# Minibinder design against a Thermoprotei SCP2 domain-containing protein

The starting design was a 68-residue minibinder that laid two helices across a mostly helical face of its target, an SCP2 domain-containing protein from Thermoprotei. All structures and outcomes here are a model's predictions, plausible but never measured.

Target sequence: MSTFIFPSPEWAKKFCEALNNSKEYGEAGRVWVWPILFITTDLPENLRNLYPSDKPGFILDLYNGECRESRFFEDSSKADAPFVIIARFRDWVDVIQGRESPLSAFLKRKLVLVKGDMSAILRYVNAAIEMVKTAQSVGGV

Starting design: SPLTEEERQAAMNSAATTIEIADQVEEELKEMKEEAGEEEAEEIEERLELLREAVRFQERKLRELEAQ

Predicted complex (target, then binder):
Amino acid sequence: MSTFIFPSPEWAKKFCEALNNSKEYGEAGRVWVWPILFITTDLPENLRNLYPSDKPGFILDLYNGECRESRFFEDSSKADAPFVIIARFRDWVDVIQGRESPLSAFLKRKLVLVKGDMSAILRYVNAAIEMVKTAQSVGGV
Amino acid sequence: SPLTEEERQAAMNSAATTIEIADQVEEELKEMKEEAGEEEAEEIEERLELLREAVRFQERKLRELEAQ
Repeated sequence: MSTFIFPSPEWAKKFCEALNNSKEYGEAGRVWVWPILFITTDLPENLRNLYPSDKPGFILDLYNGECRESRFFEDSSKADAPFVIIARFRDWVDVIQGRESPLSAFLKRKLVLVKGDMSAILRYVNAAIEMVKTAQSVGGV
Repeated sequence: SPLTEEERQAAMNSAATTIEIADQVEEELKEMKEEAGEEEAEEIEERLELLREAVRFQERKLRELEAQ
């Protein structure tokens, strides 16, 4: 199994580590202190056998510009966080690869906030932009 | 803790870029609203209001950074 393919435990761990090495995220994420659960649905066939639930997810423990932990769930129904974002695999890939800004994706409901406050997400948008740039550096998309 | 000049400039550039992106998204949402039915148009207008609030927040942040 590829250790860096999105989504996977290894990808989530690398993403968390990359956020900690990003000076830009360290500054932009300073005001954010809540974990976020990221859920992926509608996986392509090559990943569907790996995740029969078709809803794997990972939690990043984001705190004051740091990522303190990543936790991966093959079935996100067993996970919870104060902020929860769901998107289809292809919509996550479009955001990560820079074809769609995270601001646009939220406002067009390609990224769907199912738990948490949208106003807080939109104020956090500069940090989200830096997170996307960091995710691009991880690869595996 | 206080920002270095380099960090301040980077934050200002990020806020300005976000405002530019927001202008583009606003036009896209307005086009979607024009094509939408009544219920969808109301939901899009709520999202436009959230976008405008986010822009005002970025504009305030930019002004505060410029004053430092």

On the binder's helix 1, I21, V25 and L29 covered target L103, S104 and L107, while T18 hydrogen-bonded to target N126 and E28 formed a salt bridge with target K108. On helix 2, L51, A54 and F57 rested against target L103, L107, L122 and R123, Q58 hydrogen-bonded to target N126, and E43 paired with target R109. Every change was made to the binder, on the best design so far, called the parent sequence.

Trial 1. In the variant with A15->Y, L29->M and R47->D, predicted recognition of the target was much poorer, and the changes were dropped. A15 had only grazed target N126, but L29 and R47 had both leaned on target L107, and R47 had also hydrogen-bonded to its backbone. Aspartate is probably too short to do the same. The model could not place the variant reliably, leaving the responsible change unknown.

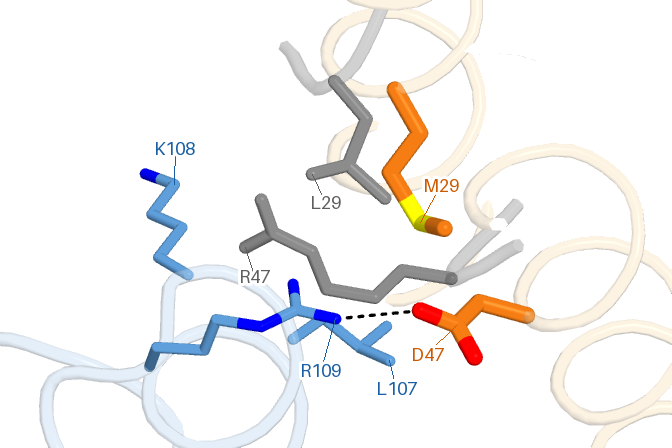
R47->D and L29->M near target L107, K108 and R109, with old side chains gray, new ones orange and target residues blue. Dashes in these pictures mark polar contacts in a single prediction; the text follows the consensus of the predictions, so the two can differ.

Trial 2. With R47->M alone, the binder was predicted to bind far more loosely, and the starting design remained the parent sequence. Methionine removed a positive charge close to target R109, but its side chain cannot donate a hydrogen bond to the backbone of target L107. No dependable complex emerged, suggesting that this design needed the arginine despite the repulsion.

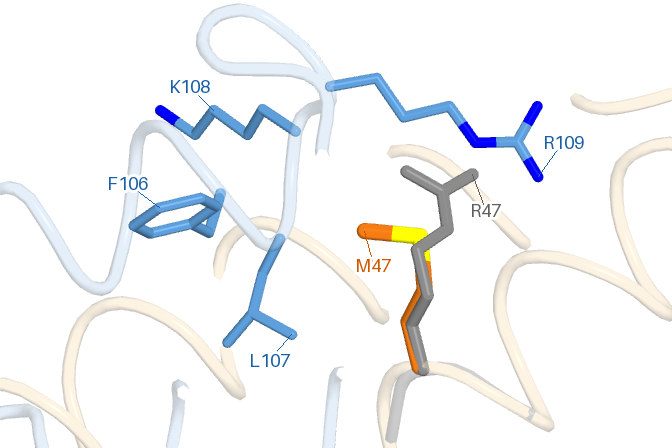
R47->M laid onto the earlier design's pose, beside target F106, L107, K108 and R109.

Trial 3. The affinity of the variant with L29->K and L51->M was estimated to be far below that of the parent sequence, so it was discarded. Both leucines had touched target L107, and L51 also reached target L103. A charge beside this hydrophobic patch, or a more flexible side chain over it, could have been costly, but the binding mode was too uncertain to say.

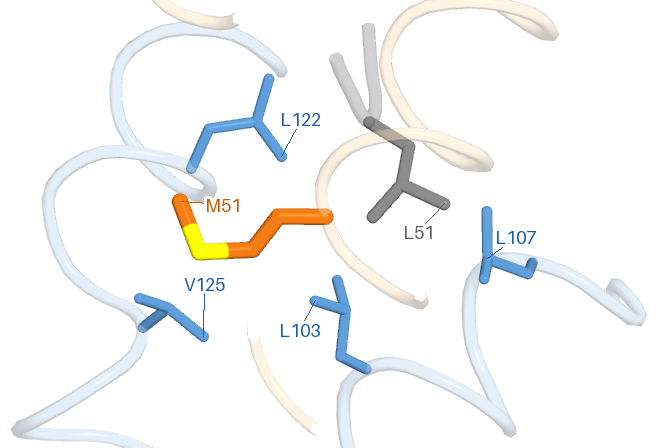
L51->M with target L103, L107, L122 and V125.

Trial 4. Per the model, E7->M, S14->T and L51->M together probably lowered affinity sharply, and none was kept. Methionine removed the like-charge pairing of E7 with target E27, and S14 had merely brushed target N126 and E130. The variant had no trustworthy placement. L51->M, shared with trial 3, was a suspect, although it was never tried alone.

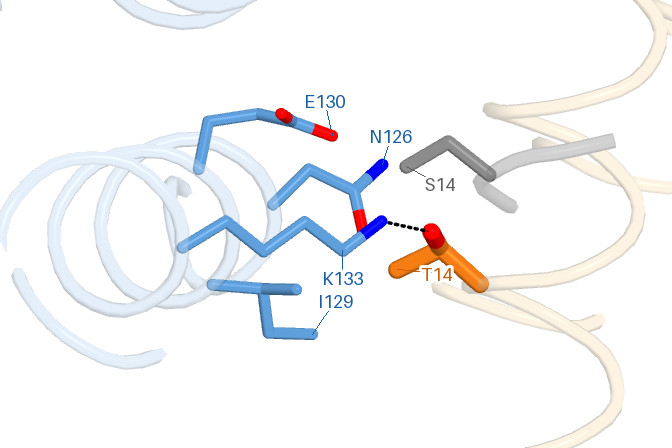
S14->T with target N126, I129, E130 and K133.

Trial 5. Basically, S14->I, T18->S and Q58->F pushed predicted binding steeply downward, and the parent sequence stood. T18 and Q58 had each hydrogen-bonded to target N126 from opposite helices. Phenylalanine cannot replace such a bond, serine lacks threonine's methyl group, and isoleucine added bulk nearby. Crowding this polar spot may have hurt, though the model gave no clear arrangement to inspect.

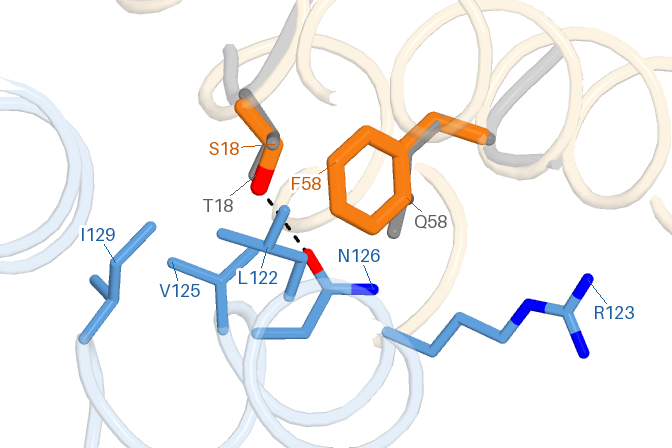
Q58->F and T18->S with target L122, R123, V125, N126 and I129.

Trial 6. In the variant with E7->Q, T17->R and A54->I, predicted recognition of the target was better, and it became the parent sequence. Glutamine removed the negative charge beside target E27. T17 had made no lasting contact, whereas arginine lay along target K133 despite their like charges. Isoleucine kept alanine's contact with target L122 and extended to V125. Binder T18 and I21 also reached target I129, and E28 gained a hydrogen bond to target S104. Less repulsion and fuller packing may both have helped, but no change was isolated.

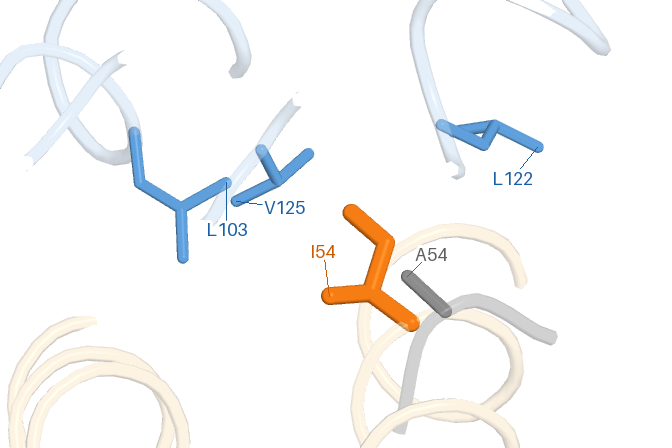
A54->I with target L103, L122 and V125.

Trial 7. Once E53->I and F57->W were introduced, the binder was expected to hold the target much more loosely, and both were set aside. Position 53 lost its faint contact with target L122. Tryptophan kept phenylalanine's contact with target R123 and added L122, while binder L29 settled against target L107. These contacts did not explain so large a decline.

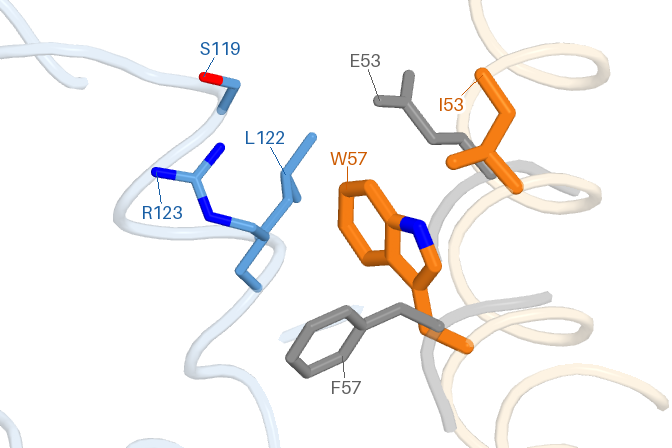
F57->W and E53->I with target S119, L122 and R123.

Trial 8. R47->M was tried on the trial 6 design, and its affinity was estimated to be far lower than that of this parent sequence, which stayed in place. Arginine had still been resting on target L107 and bonding to its backbone. The variant could not be positioned with confidence, again suggesting that relief from target R109's charge did not repay the lost bond.

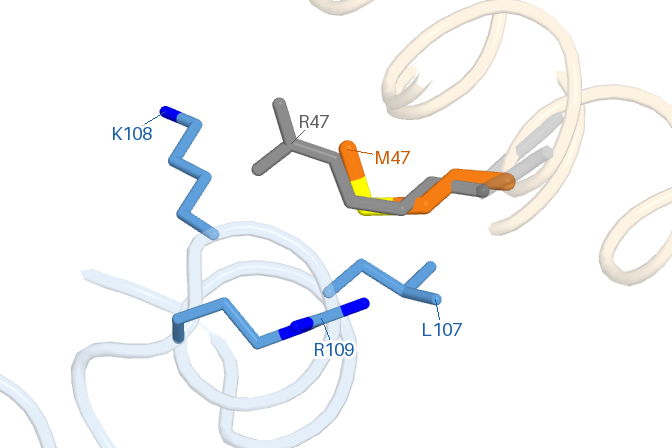
R47->M laid onto the earlier design's pose, beside target L107, K108 and R109.

Trial 9. Per the model, L3->I, E28->Q and I54->Y probably weakened affinity greatly, so they were not carried forward. L3, in a loop, had hardly met target E27 and R30. Glutamine could not preserve E28's salt bridge with target K108, and tyrosine may have been too large for I54's place against target L122 and V125. With no reliable structure, these explanations could not be separated.

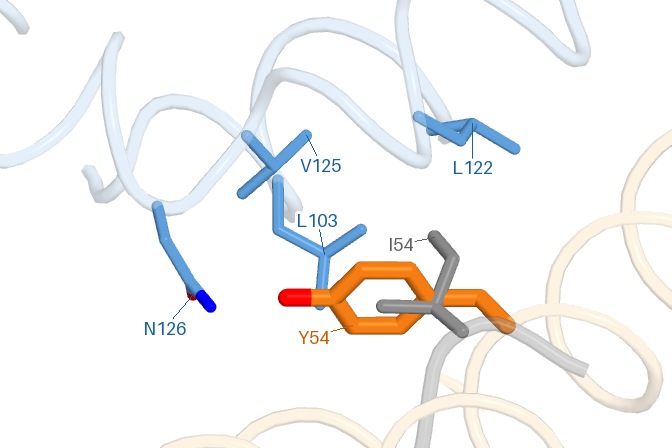
I54->Y with target L103, L122, V125 and N126.

Trial 10. Basically, I19->F pushed predicted binding upward, and it joined the parent sequence. Neither side chain at this helix 1 position made a persistent contact with the target. Elsewhere, the backbone of binder S14 gained a hydrogen bond to target N126, V25 reached target L103, and Q58 lost its bond to target N126. The benefit was presumably indirect, perhaps through how the helices sat together.

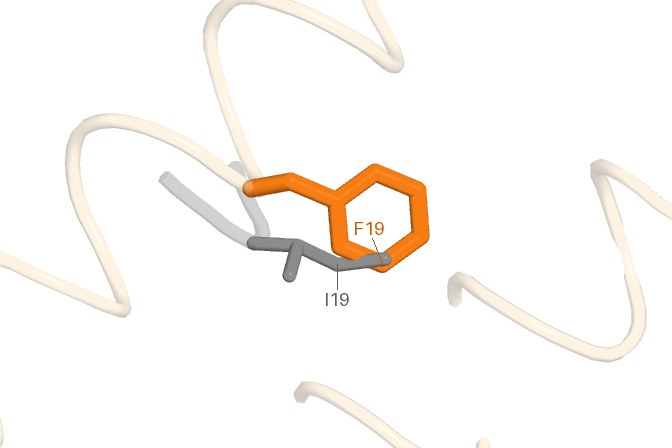
I19->F, with no target residue close enough to be drawn.

Trial 11. In the variant with E28->Q and L50->D, computed recognition of the target was far poorer, and neither change was retained. E28 had bonded to target S104 and paired with K108, while L50 had lain against target L107. The model found no convincing complex. Losing a salt bridge and putting a carboxylate against a leucine were both plausible causes.

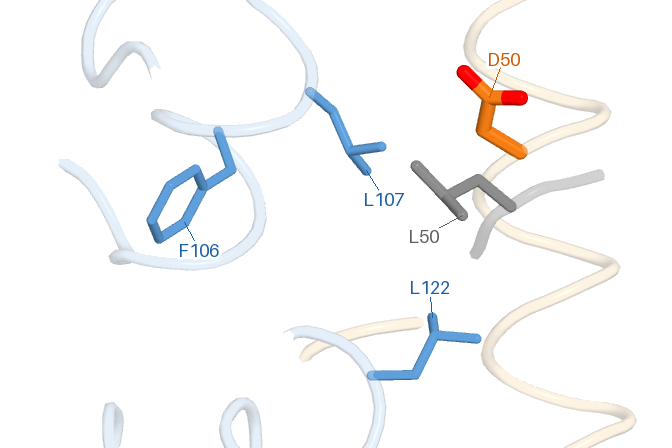
L50->D with target F106, L107 and L122.

Trial 12. With L29->D and I54->V, the binder was predicted to bind much less tightly, leaving the parent sequence unchanged. L29 had by now only skimmed target L107, and I54 had covered target L122 and V125. Valine is a modest trim, whereas aspartate adds charge near a hydrophobic surface and favors helices poorly. That made L29->D the likelier cause, though the variant's placement was unresolved.

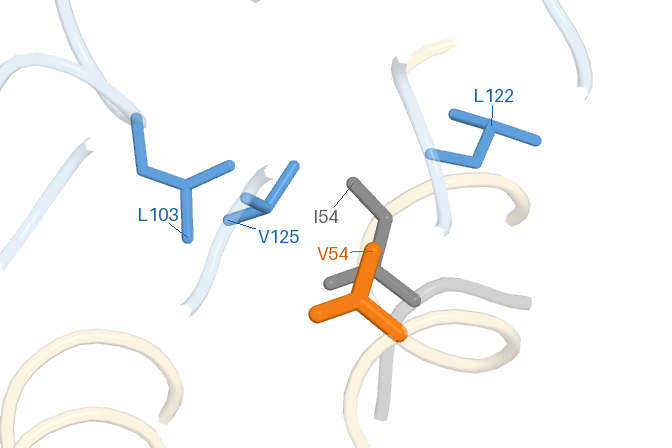
I54->V laid onto the earlier design's pose, beside target L103, L122 and V125.

Trial 13. The affinity of the variant with M32->E and R47->M was estimated to be higher than that of the parent sequence, which it replaced. M32 had scarcely reached target K108, but glutamate formed a salt bridge with it. M47 lay against target L107 and K108 without repelling R109. Binder A10, N13 and R17 gained contacts with target E27, E24 and E130 respectively, while S14 and T18 lost their hydrogen bonds to target N126.

Unlike in trials 2 and 8, R47 had already lost its backbone hydrogen bond in this parent sequence, so replacing it may have cost less. The new salt bridge may also have compensated.

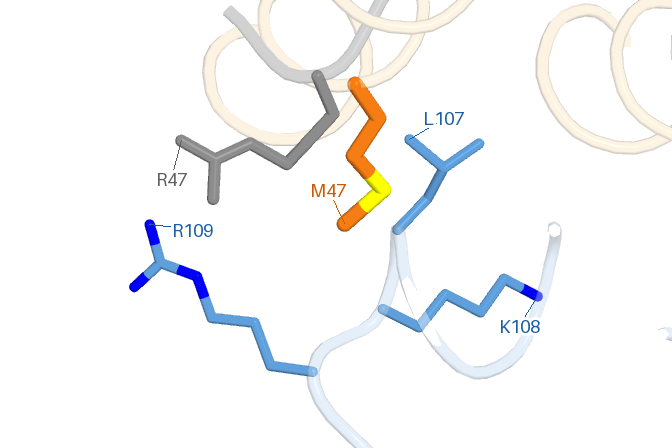
R47->M with target L107, K108 and R109.

Trial 14. Per the model, E6->D and R17->P probably cut affinity severely, and both were dropped. E6 had formed a salt bridge with target K23. R17 had paired with target E130 and lain across I129 and K133. Neither replacement kept a stable contact, and binder Q7 and A10 lost contacts too, although T18 regained its bond to target N126. Aspartate was probably too short, and proline may have distorted helix 1.

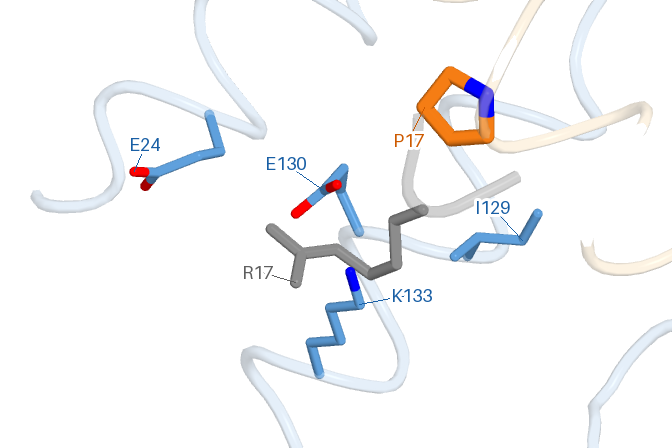
R17->P with target E24, I129, E130 and K133.

Trial 15. Basically, I21->V and I54->S left predicted binding about where it was, and the parent sequence was kept. Valine preserved the contacts with target L103 and I129. Serine gave up target V125 but still touched L122 and hydrogen-bonded to its backbone. Binder Q58 picked up target V125 and the backbone of R123, while L51 lost target L107. The new bonds may have offset the reduced packing.

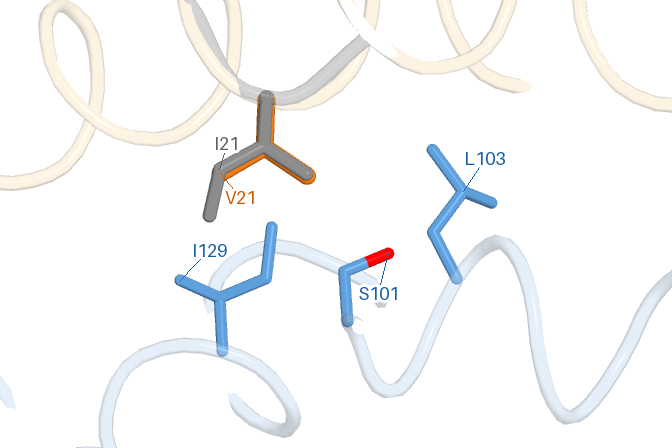
I21->V with target S101, L103 and I129.

Trial 16. In the K61->S variant, predicted recognition of the target was much poorer, and the change was rejected. Lysine had reached from helix 2 to hydrogen-bond with target N126, whereas serine only brushed target R123. The binder shifted, with E6 trading its salt bridge to target K23 for one to R30, and Q7 moving from target E27 to R30. The long lysine had apparently helped hold the whole binder in position.

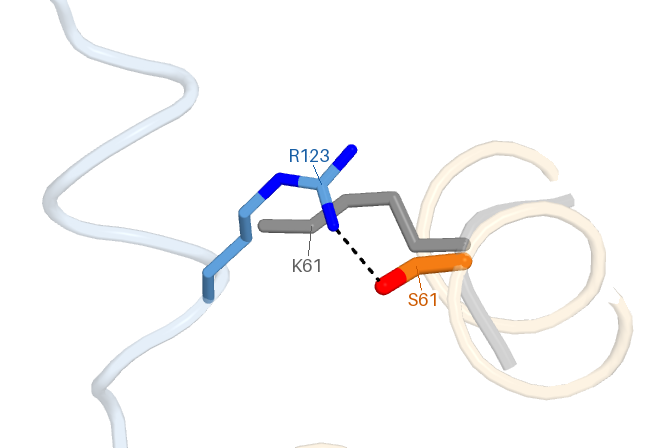
K61->S near target R123, with the old binder laid onto the new pose.

Trial 17. Once A22->F and L51->H were introduced, the binder was expected to bind more loosely, and the parent sequence stayed. Phenylalanine turned a marginal contact with target L103 into packing against L103 and V125, but histidine kept only target L107, losing L103. Binder S14 and T18 regained bonds to target N126, while A10 and N13 lost contacts with target E24, and R17 with I129. The polar histidine or the bulky phenylalanine may have unsettled the fit.

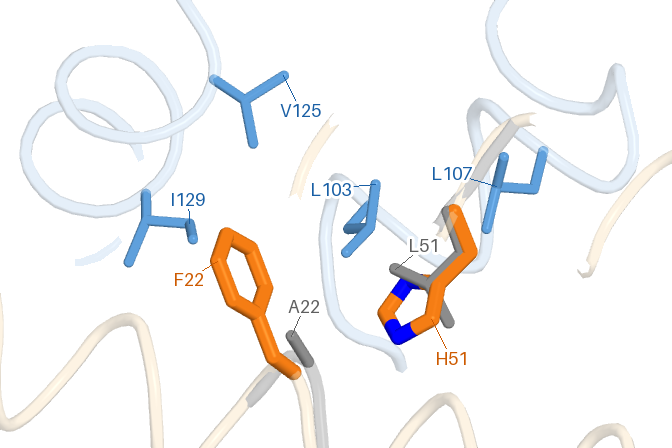
L51->H and A22->F with target L103, L107, V125 and I129.

Trial 18. The A10->F variant's affinity was estimated to be far below that of the parent sequence, and it was not adopted. Alanine had nestled against target K23, E24 and E27. The model could not seat the variant with any certainty, probably because an aromatic ring did not fit where helix 1 approached the target so closely.

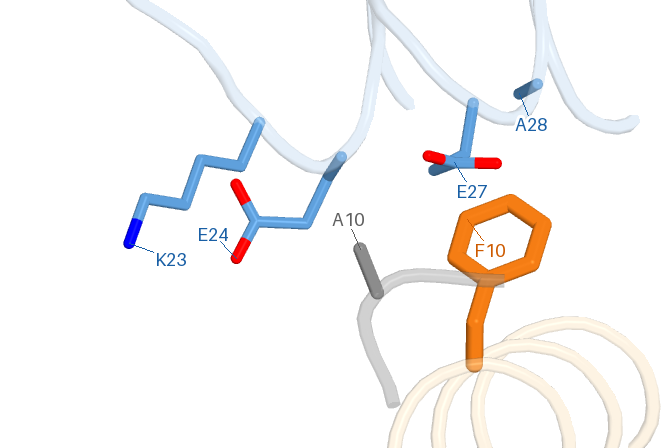
A10->F with target K23, E24, E27 and A28.

The best design overall came from trial 13 and carried E7->Q, T17->R, I19->F, M32->E, R47->M and A54->I. Its interface was modelled with confidence, and its predicted binding was far better than the starting design's.

Final design: SPLTEEQRQAAMNSAARTFEIADQVEEELKEEKEEAGEEEAEEIEEMLELLREIVRFQERKLRELEAQ

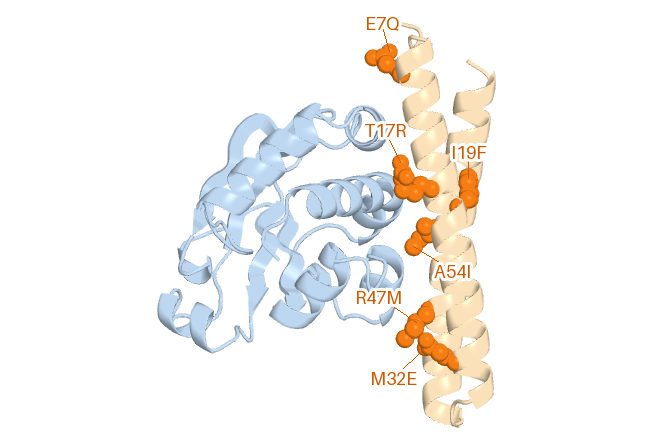
The final complex, with the target pale blue, the binder pale orange and side chains that differ from the start as orange spheres.

The predictions favored a hydrophobic center, with binder I21, V25, M47, L50, L51 and I54 covering target L103, L107, L122, V125 and I129. Smaller residues at 21 and 54 were tolerated together, with serine supplying a hydrogen bond. Methionine at 47 was favored only alongside E32 and F19, the latter lying away from the interface.

Around that center, the predictions favored long polar side chains: binder E6 for target K23, R17 for target E130, E32 for target K108 and K61 for target N126. Near target E27, the preferred design had a neutral residue at 7 and a small one at 10.

Single changes argued most clearly against bulk at 10, shortening K61, and removing R47 while it still bonded to the target's backbone. Combined changes suggested, less firmly, avoiding charge at 29 and 50, proline at 17, tyrosine at 54, and the replacement of E28 or L51.